The target was a SLAP domain-containing protein from Alkalihalobacillus.

Target sequence: MTLKFEEKWERTISEKDRMLFYEIYKQYPIKLHTVAFAPVRVAINHRGSLLATVLVLNGHDCEWKLNDTILHYCERGELVAVHSFSHSSLVVPPRCAMPWTFIYNSNTFQKEPELKHWEIKFL

Starting minibinder: NELKRLSLTVFFFQMVLLQELSDDKIEKIAKQNRKLDKLTDEDEKIKVLKEILKTARSDGDFFTVRIR

Structure prediction before any mutation:
Amino acid sequence: MTLKFEEKWERTISEKDRMLFYEIYKQYPIKLHTVAFAPVRVAINHRGSLLATVLVLNGHDCEWKLNDTILHYCERGELVAVHSFSHSSLVVPPRCAMPWTFIYNSNTFQKEPELKHWEIKFL
Amino acid sequence: NELKRLSLTVFFFQMVLLQELSDDKIEKIAKQNRKLDKLTDEDEKIKVLKEILKTARSDGDFFTVRIR
Repeated sequence: MTLKFEEKWERTISEKDRMLFYEIYKQYPIKLHTVAFAPVRVAINHRGSLLATVLVLNGHDCEWKLNDTILHYCERGELVAVHSFSHSSLVVPPRCAMPWTFIYNSNTFQKEPELKHWEIKFL
Repeated sequence: NELKRLSLTVFFFQMVLLQELSDDKIEKIAKQNRKLDKLTDEDEKIKVLKEILKTARSDGDFFTVRIR
């Protein structure tokens, strides 16, 4: 498994942020034949939207693409926000980890985010 | 404290720009990040991070974040 960056991010990423992602990547072993999301950073922006940066861990032997994909943002195992995501730039190569930031607008919140003990998952 | 907050704000700001397929900002972002990579002094880093966010405001972009 290797750490990869989306094309534009590869050309721009700071060394500090690159090392942050490598530290997280080392902590999360790939599970074959599944896609998982390792939590990296979370914040609320000035418009009240939740921004969650993860490593997308693709354990498949083929590319994984973000297309009409429903992802739950959960805290302590409880659903906080849900949204369907599509983005042509997120193409995760086989057996790779790739950083990505998911954005949940406040109108998708089912409860107020605490920004603690969070995860992104399917369901 | 202030360095961490500004660093996170710039991090998310630049992530959003790149993910929105804003090609005209790639070279600007790369230059800003290379400048930051050369700095070791905390006060100098804070100054550059503030300049990045100030430029975003003059371009009509405004961005702040809050975390724990």

Every structure and every effect on binding described here was predicted by computer, not measured.

## Mutant 1: positions 12 and 14

The starting binder, the first template, received histidine in place of Phe12 and valine in place of Gln14. Phe12 had rested against the target's Arg41, Val42, Ala43, Leu51 and Thr101, while Gln14 had no lasting contact.

The mutant was predicted to bind far worse and was dropped. His12 lost Val42 and Thr101, and the binder's Gln19 lost two hydrogen bonds. Those losses may have mattered, but either swap could have been responsible.

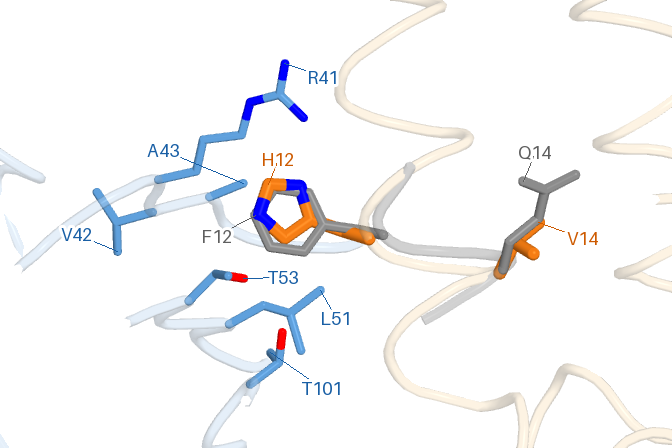
His12 and Val14 near the target's Arg41, Ala43 and Leu51, with old side chains gray, new ones orange and target residues blue. Each close-up shows one of several predicted models, with close polar atoms joined by dashes; the text follows the consensus of the predictions, so the two can differ.

## Mutant 2: positions 15, 26 and 63

Tyrosine went in place of Met15, leucine in place of Ile26 and tyrosine in place of Phe63. On the target, Met15 had touched Trp9, Ile26 had touched Lys8 and Arg11, and Phe63 had touched His46.

These swaps were predicted to boost binding, and the mutant became the template. All those contacts survived, while Tyr15 added a hydrogen bond to the target's Asp17 and Leu26 reached its Thr12. Fuller coverage of this helical surface plausibly helped.

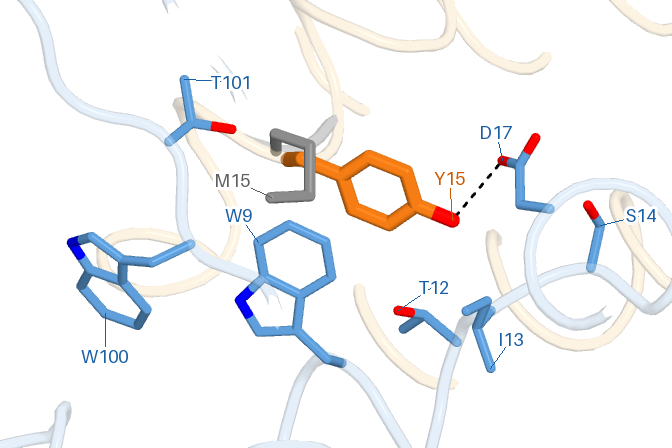
Tyrosine in place of Met15, beside the target's Trp9 and Asp17.

## Mutant 3: positions 18 and 19

This mutant had phenylalanine in place of Leu18 and lysine in place of Gln19. Leu18 had lain against the target's Lys8, Trp9 and Thr12. Gln19 had hydrogen-bonded to the target's Glu6, Ser89 and Lys8 and touched His87 and Trp100.

By the model, it was much less likely to bind. Phe18 lost Thr12, and Lys19 only grazed Lys8. Glutamine's amide both donates and accepts hydrogen bonds, a dual role lysine probably could not fill.

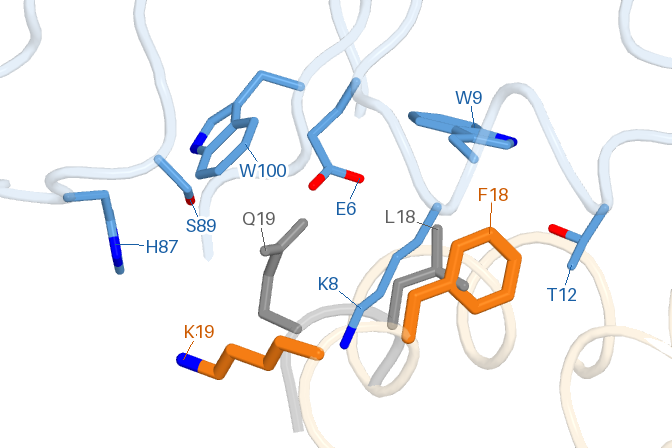
Phe18 and Lys19 with the target's Glu6, Lys8, Trp9 and Ser89.

## Mutant 4: positions 18, 21 and 64

Threonine went in place of Leu18, and methionine in place of both Leu21 and Thr64. Leu18 had covered the target's Lys8, Trp9 and Thr12, Leu21 had brushed Lys8, and Thr64 had bonded to His46 through its backbone.

Predicted binding was worse. Both methionines preserved the old contacts, but Thr18 hardly reached its neighbors, suggesting that it was too short.

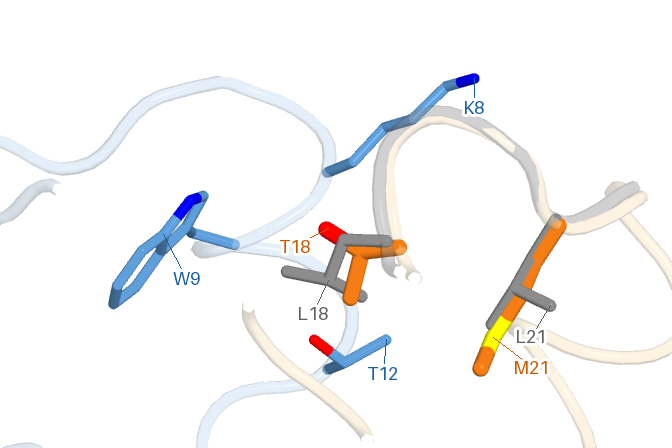
Thr18 and Met21 with the target's Lys8, Trp9 and Thr12.

## Mutant 5: positions 12, 15, 18 and 37

The swaps were tyrosine in place of Phe12, phenylalanine in place of Tyr15, lysine in place of Leu18 and valine in place of Asp37. The old residues had touched the target around Arg41, Asp17, Trp9 and Glu15, respectively.

Together they were predicted to diminish binding sharply. The model could not place the binder reliably, leaving no contacts to explain why.

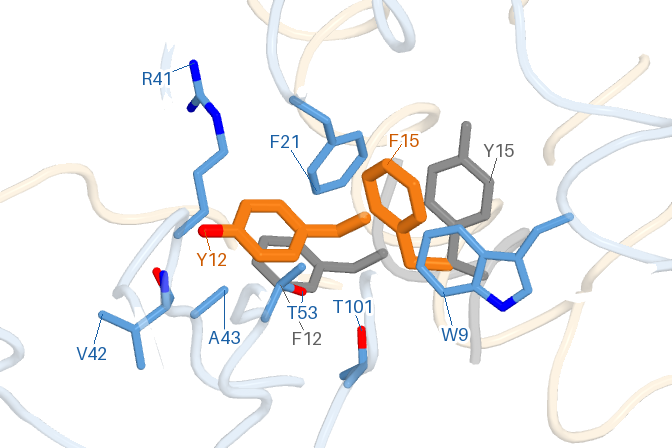
Tyr12 and Phe15 with the target's Trp9, Arg41 and Val42.

## Mutant 6: positions 11, 15 and 63

Leucine went in place of Phe11, isoleucine in place of Tyr15 and histidine in place of Tyr63. Phe11 had nestled among the target's Asp17, Phe21, Arg41 and Thr53; Tyr15 had met Trp9 and Asp17, and Tyr63 had met His46.

This mutant was predicted to bind far worse, with no trustworthy bound arrangement. Removing two rings from the binder's first helix may have left the interface underfilled.

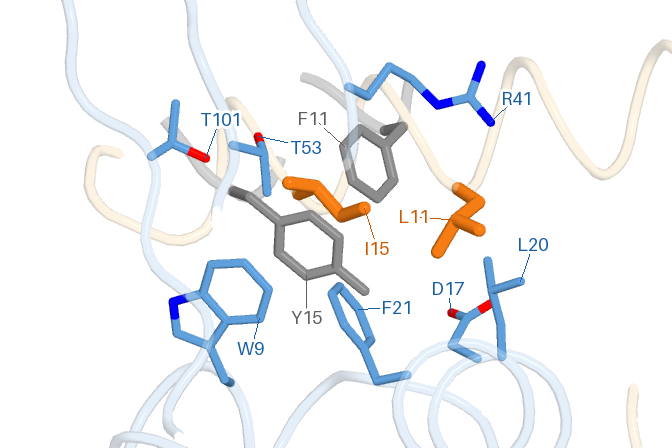
Leu11 and Ile15 with the target's Trp9, Asp17 and Phe21.

## Mutant 7: positions 8 and 26

Here tyrosine stood in place of Leu8, which had touched the target's Arg41, and phenylalanine in place of Leu26, which had touched its Lys8, Arg11 and Thr12.

Binding became much less likely, by the model. Both rings kept those contacts, but the binder's Gln19 lost two hydrogen bonds, and the salt bridge to the target's Arg11 moved from Asp23 to Glu27. Extra bulk may have shifted the helices.

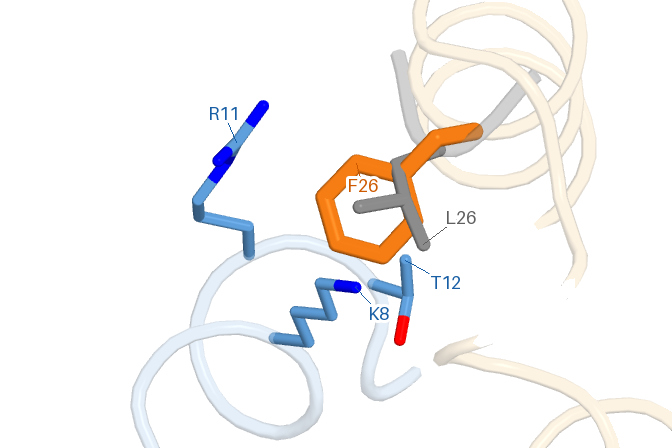
Phenylalanine in place of Leu26, beside the target's Lys8, Arg11 and Thr12.

## Mutant 8: positions 11, 19, 63 and 68

Threonine went in place of both Phe11 and Tyr63, leucine in place of Gln19 and isoleucine in place of Arg68. Phe11 had sat by the target's Phe21 and Arg41, Tyr63 by His46 and Arg68 by Leu115, while Gln19 had bonded to Glu6 and Ser89.

The model predicted a steep loss of binding. Of their target partners, Thr11 retained only Arg41 and Thr63 scarcely reached His46, while Ile68 moved to Val42. Leu19 could not make side-chain hydrogen bonds. Lost packing and polar contacts probably both contributed.

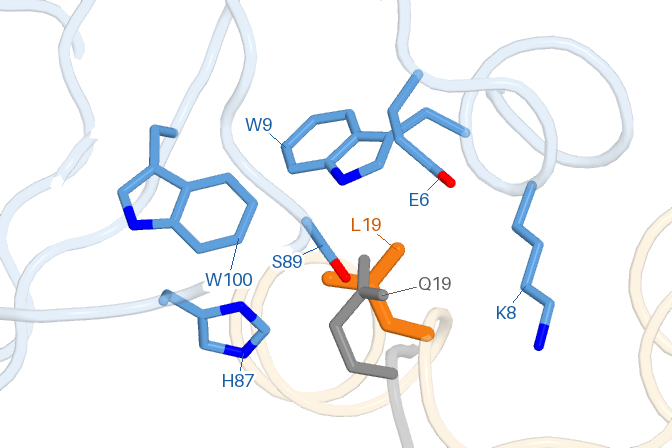
Leucine in place of Gln19, near the target's Glu6, Ser89 and Trp100.

## Mutant 9: positions 18, 26 and 37

This mutant carried phenylalanine in place of Leu18, arginine in place of Leu26 and serine in place of Asp37. The leucines had shared the target's Lys8 and Thr12, and Asp37 had hydrogen-bonded to the backbone of its Glu15 and Lys16.

It was predicted to bind much worse. Phe18 kept its predecessor's packing, but Ser37 had no stable contact. Arg26 brought positive charge close to the target's Lys8 and Arg11, probably causing repulsion.

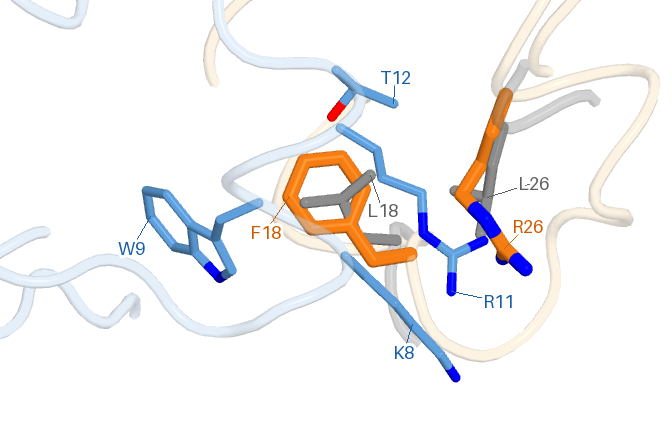
Phe18 and Arg26 with the target's Lys8, Trp9, Arg11 and Thr12.

## Mutant 10: positions 12, 18, 26 and 68

Tyrosine went in place of Phe12, phenylalanine in place of Leu18, alanine in place of Leu26 and threonine in place of Arg68. Phe12 had touched the target's strand around Val42, the leucines its helix around Thr12, and Arg68 its Leu115.

Predicted binding fell greatly, although Tyr12 gained a hydrogen bond to the target's Val42 backbone. Ala26 and Thr68 made only glancing contacts, and the binder's Gln19 lost its hydrogen bonds, which probably outweighed that gain.

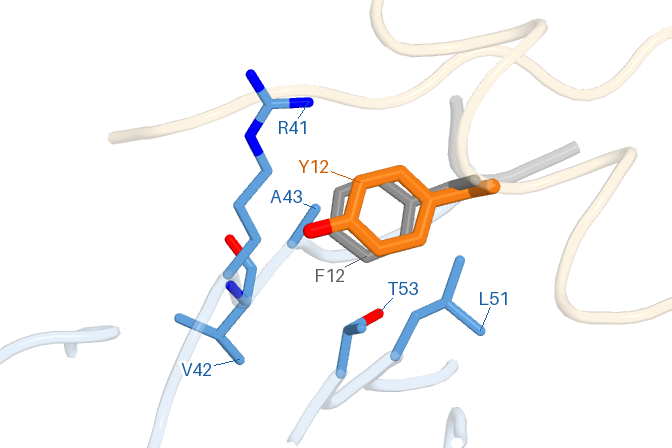
Tyrosine in place of Phe12, with the target's Arg41, Val42 and Ala43.

## Mutant 11: positions 12 and 13

The swaps were histidine in place of Phe12, which had touched the target's Arg41, Val42, Ala43 and Leu51, and tyrosine in place of Phe13, which had no regular partner.

By the model, this mutant was more likely to bind, and it became the template. His12 lost Leu51 and Tyr13 made no lasting contact, so their contacts did not explain the gain. A new salt bridge from the binder's Asp59 to the target's Arg47 may have helped. His12 had also appeared in mutant 1, so its effect seemed to depend on context.

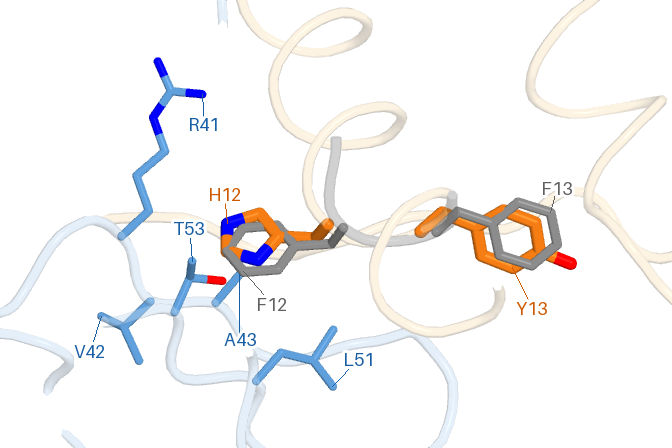
His12 and Tyr13 with the target's Arg41, Val42 and Ala43.

## Mutant 12: positions 30 and 67

Glutamine went in place of Ala30, which had skimmed the target's Arg11 and Thr12, and threonine in place of Ile67, which had skimmed its Ala43.

The pair was predicted to diminish binding. Gln30 settled against the target's Arg11 and Thr67 stayed peripheral, while the binder's Arg68 lost the target's Leu115. The contacts offered no clear cause.

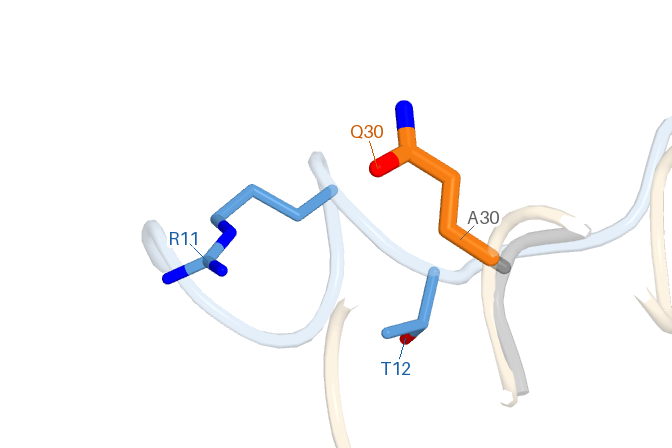
Glutamine in place of Ala30, near the target's Arg11 and Thr12.

## Mutant 13: positions 16 and 68

Alanine went in place of Val16, which had touched the target's Leu51, Thr101 and Ile103, and asparagine in place of Arg68, which had touched its Leu115.

The mutant was predicted to bind better and became the template. Ala16 kept only Leu51, Asn68 added the target's Lys116, and the binder's Tyr13 now hydrogen-bonded to the target's His46. A smaller residue may have let the helix settle, and removing positive charge near Lys116 may also have helped.

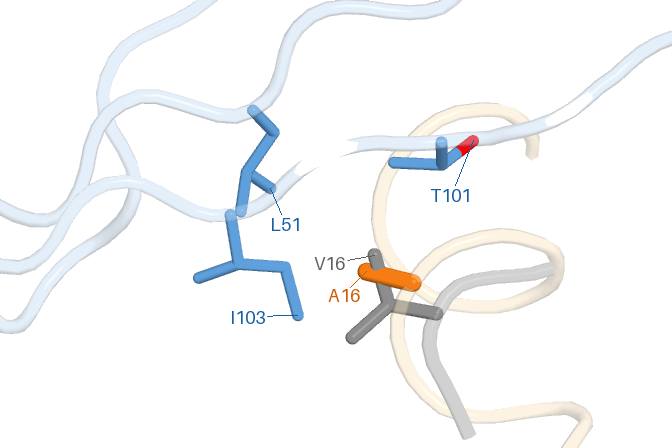
Alanine in place of Val16, with the target's Leu51, Thr101 and Ile103.

## Mutant 14: positions 13, 18, 26 and 65

Leucine went in place of Tyr13, tryptophan in place of Leu18, histidine in place of Leu26 and isoleucine in place of Val65. Tyr13 had bonded to the target's His46, both leucines had touched Thr12, and Val65 had touched Ala43 and Asn45.

Binding was far less likely, by the model. Leu13 lost contact, and Trp18 no longer touched the target's Thr12, though His26 hydrogen-bonded to it and Ile65 kept its partners. The binder's Gln19 and Asp23 also lost polar contacts, suggesting a disturbed fit.

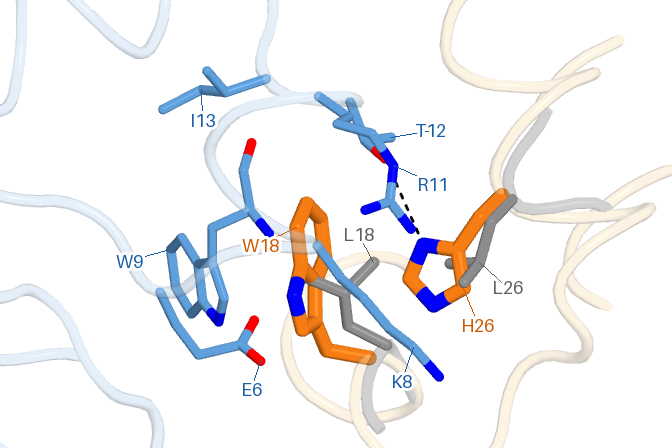
Trp18 and His26 with the target's Lys8, Trp9 and Thr12.

## Mutant 15: positions 11 and 16

This mutant had alanine in place of Phe11, which had touched the target's Asp17, Leu20, Phe21, Arg41 and Thr53, and leucine in place of Ala16, which had touched its Leu51.

It was predicted to bind far worse, and no dependable complex emerged. A cavity at position 11, crowding at 16, or both could have been the cause.

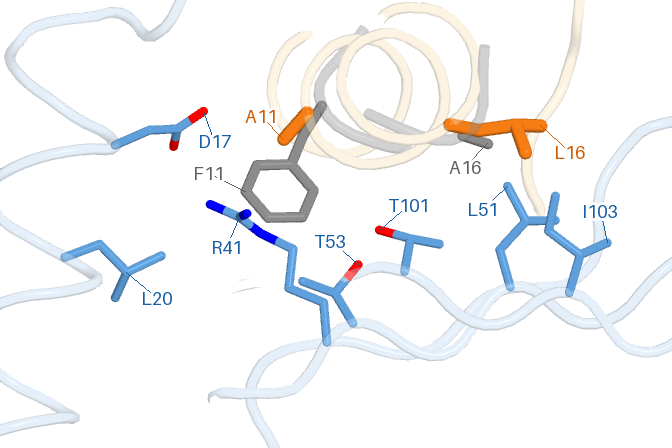
Ala11 and Leu16 with the target's Leu20, Arg41 and Leu51.

## Mutant 16: positions 15, 17, 59 and 64

Phenylalanine went in place of Tyr15, tyrosine in place of Leu17, asparagine in place of Asp59 and proline in place of Thr64. Tyr15 had touched the target's Trp9 and bonded to Asp17, and Thr64 had bonded to His46. Leu17 and Asp59 had no persistent contacts in this template.

The swaps were predicted to boost binding and were kept. Phe15 gave up the target's Asp17 but covered Trp9, Thr12 and Ile13, while Tyr17 hydrogen-bonded to Asn45 and touched Ile103. Pro64 made little contact, and the binder's Tyr63 took over the backbone bond to His46. The added aromatic packing plausibly helped.

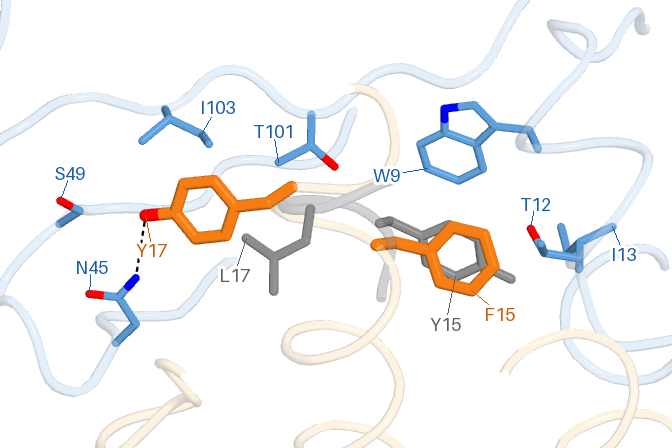
Phe15 and Tyr17 with the target's Trp9, Ile13, Asn45 and Ile103.

## The resulting design

Combining mutants 2, 11, 13 and 16 gave the best design, predicted to bind far better than the start and with a confidently modelled interface.

Final sequence: NELKRLSLTVFHYQFAYLQELSDDKLEKIAKQNRKLDKLTDEDEKIKVLKEILKTARSNGDFYPVRIN

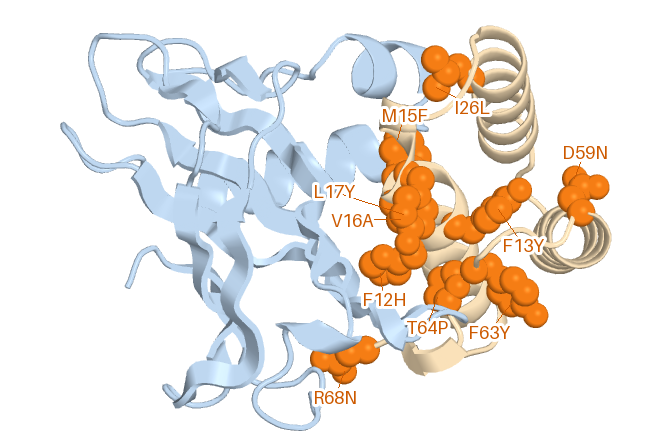
The final complex, with the target pale blue, the binder pale orange and changed side chains as orange spheres.

## What this target wants

Because no swap was tested alone, each preference remains an inference. On the binder's first helix, the predictions favored phenylalanine at 11 against the target's Phe21 and Arg41, histidine at 12 by Val42, and an aromatic ring at 15 against Trp9. They also favored a small residue at 16, tyrosines at 13 and 17, leucine at 18 and a hydrogen-bonding glutamine at 19.

On the second helix, they favored leucine at 26, with Asp23 pairing with the target's Arg11 and Asp37 bonding to its Glu15 backbone. The binder's tail, from Tyr63 to a neutral Asn68, held the target's Val42, Ile44 and His46 through backbone hydrogen bonds.

The predictions argued against shrinking Phe11, making Leu18 or Leu26 much larger or smaller, losing the amide of Gln19, and placing positive charge beside the target's Lys8 and Arg11.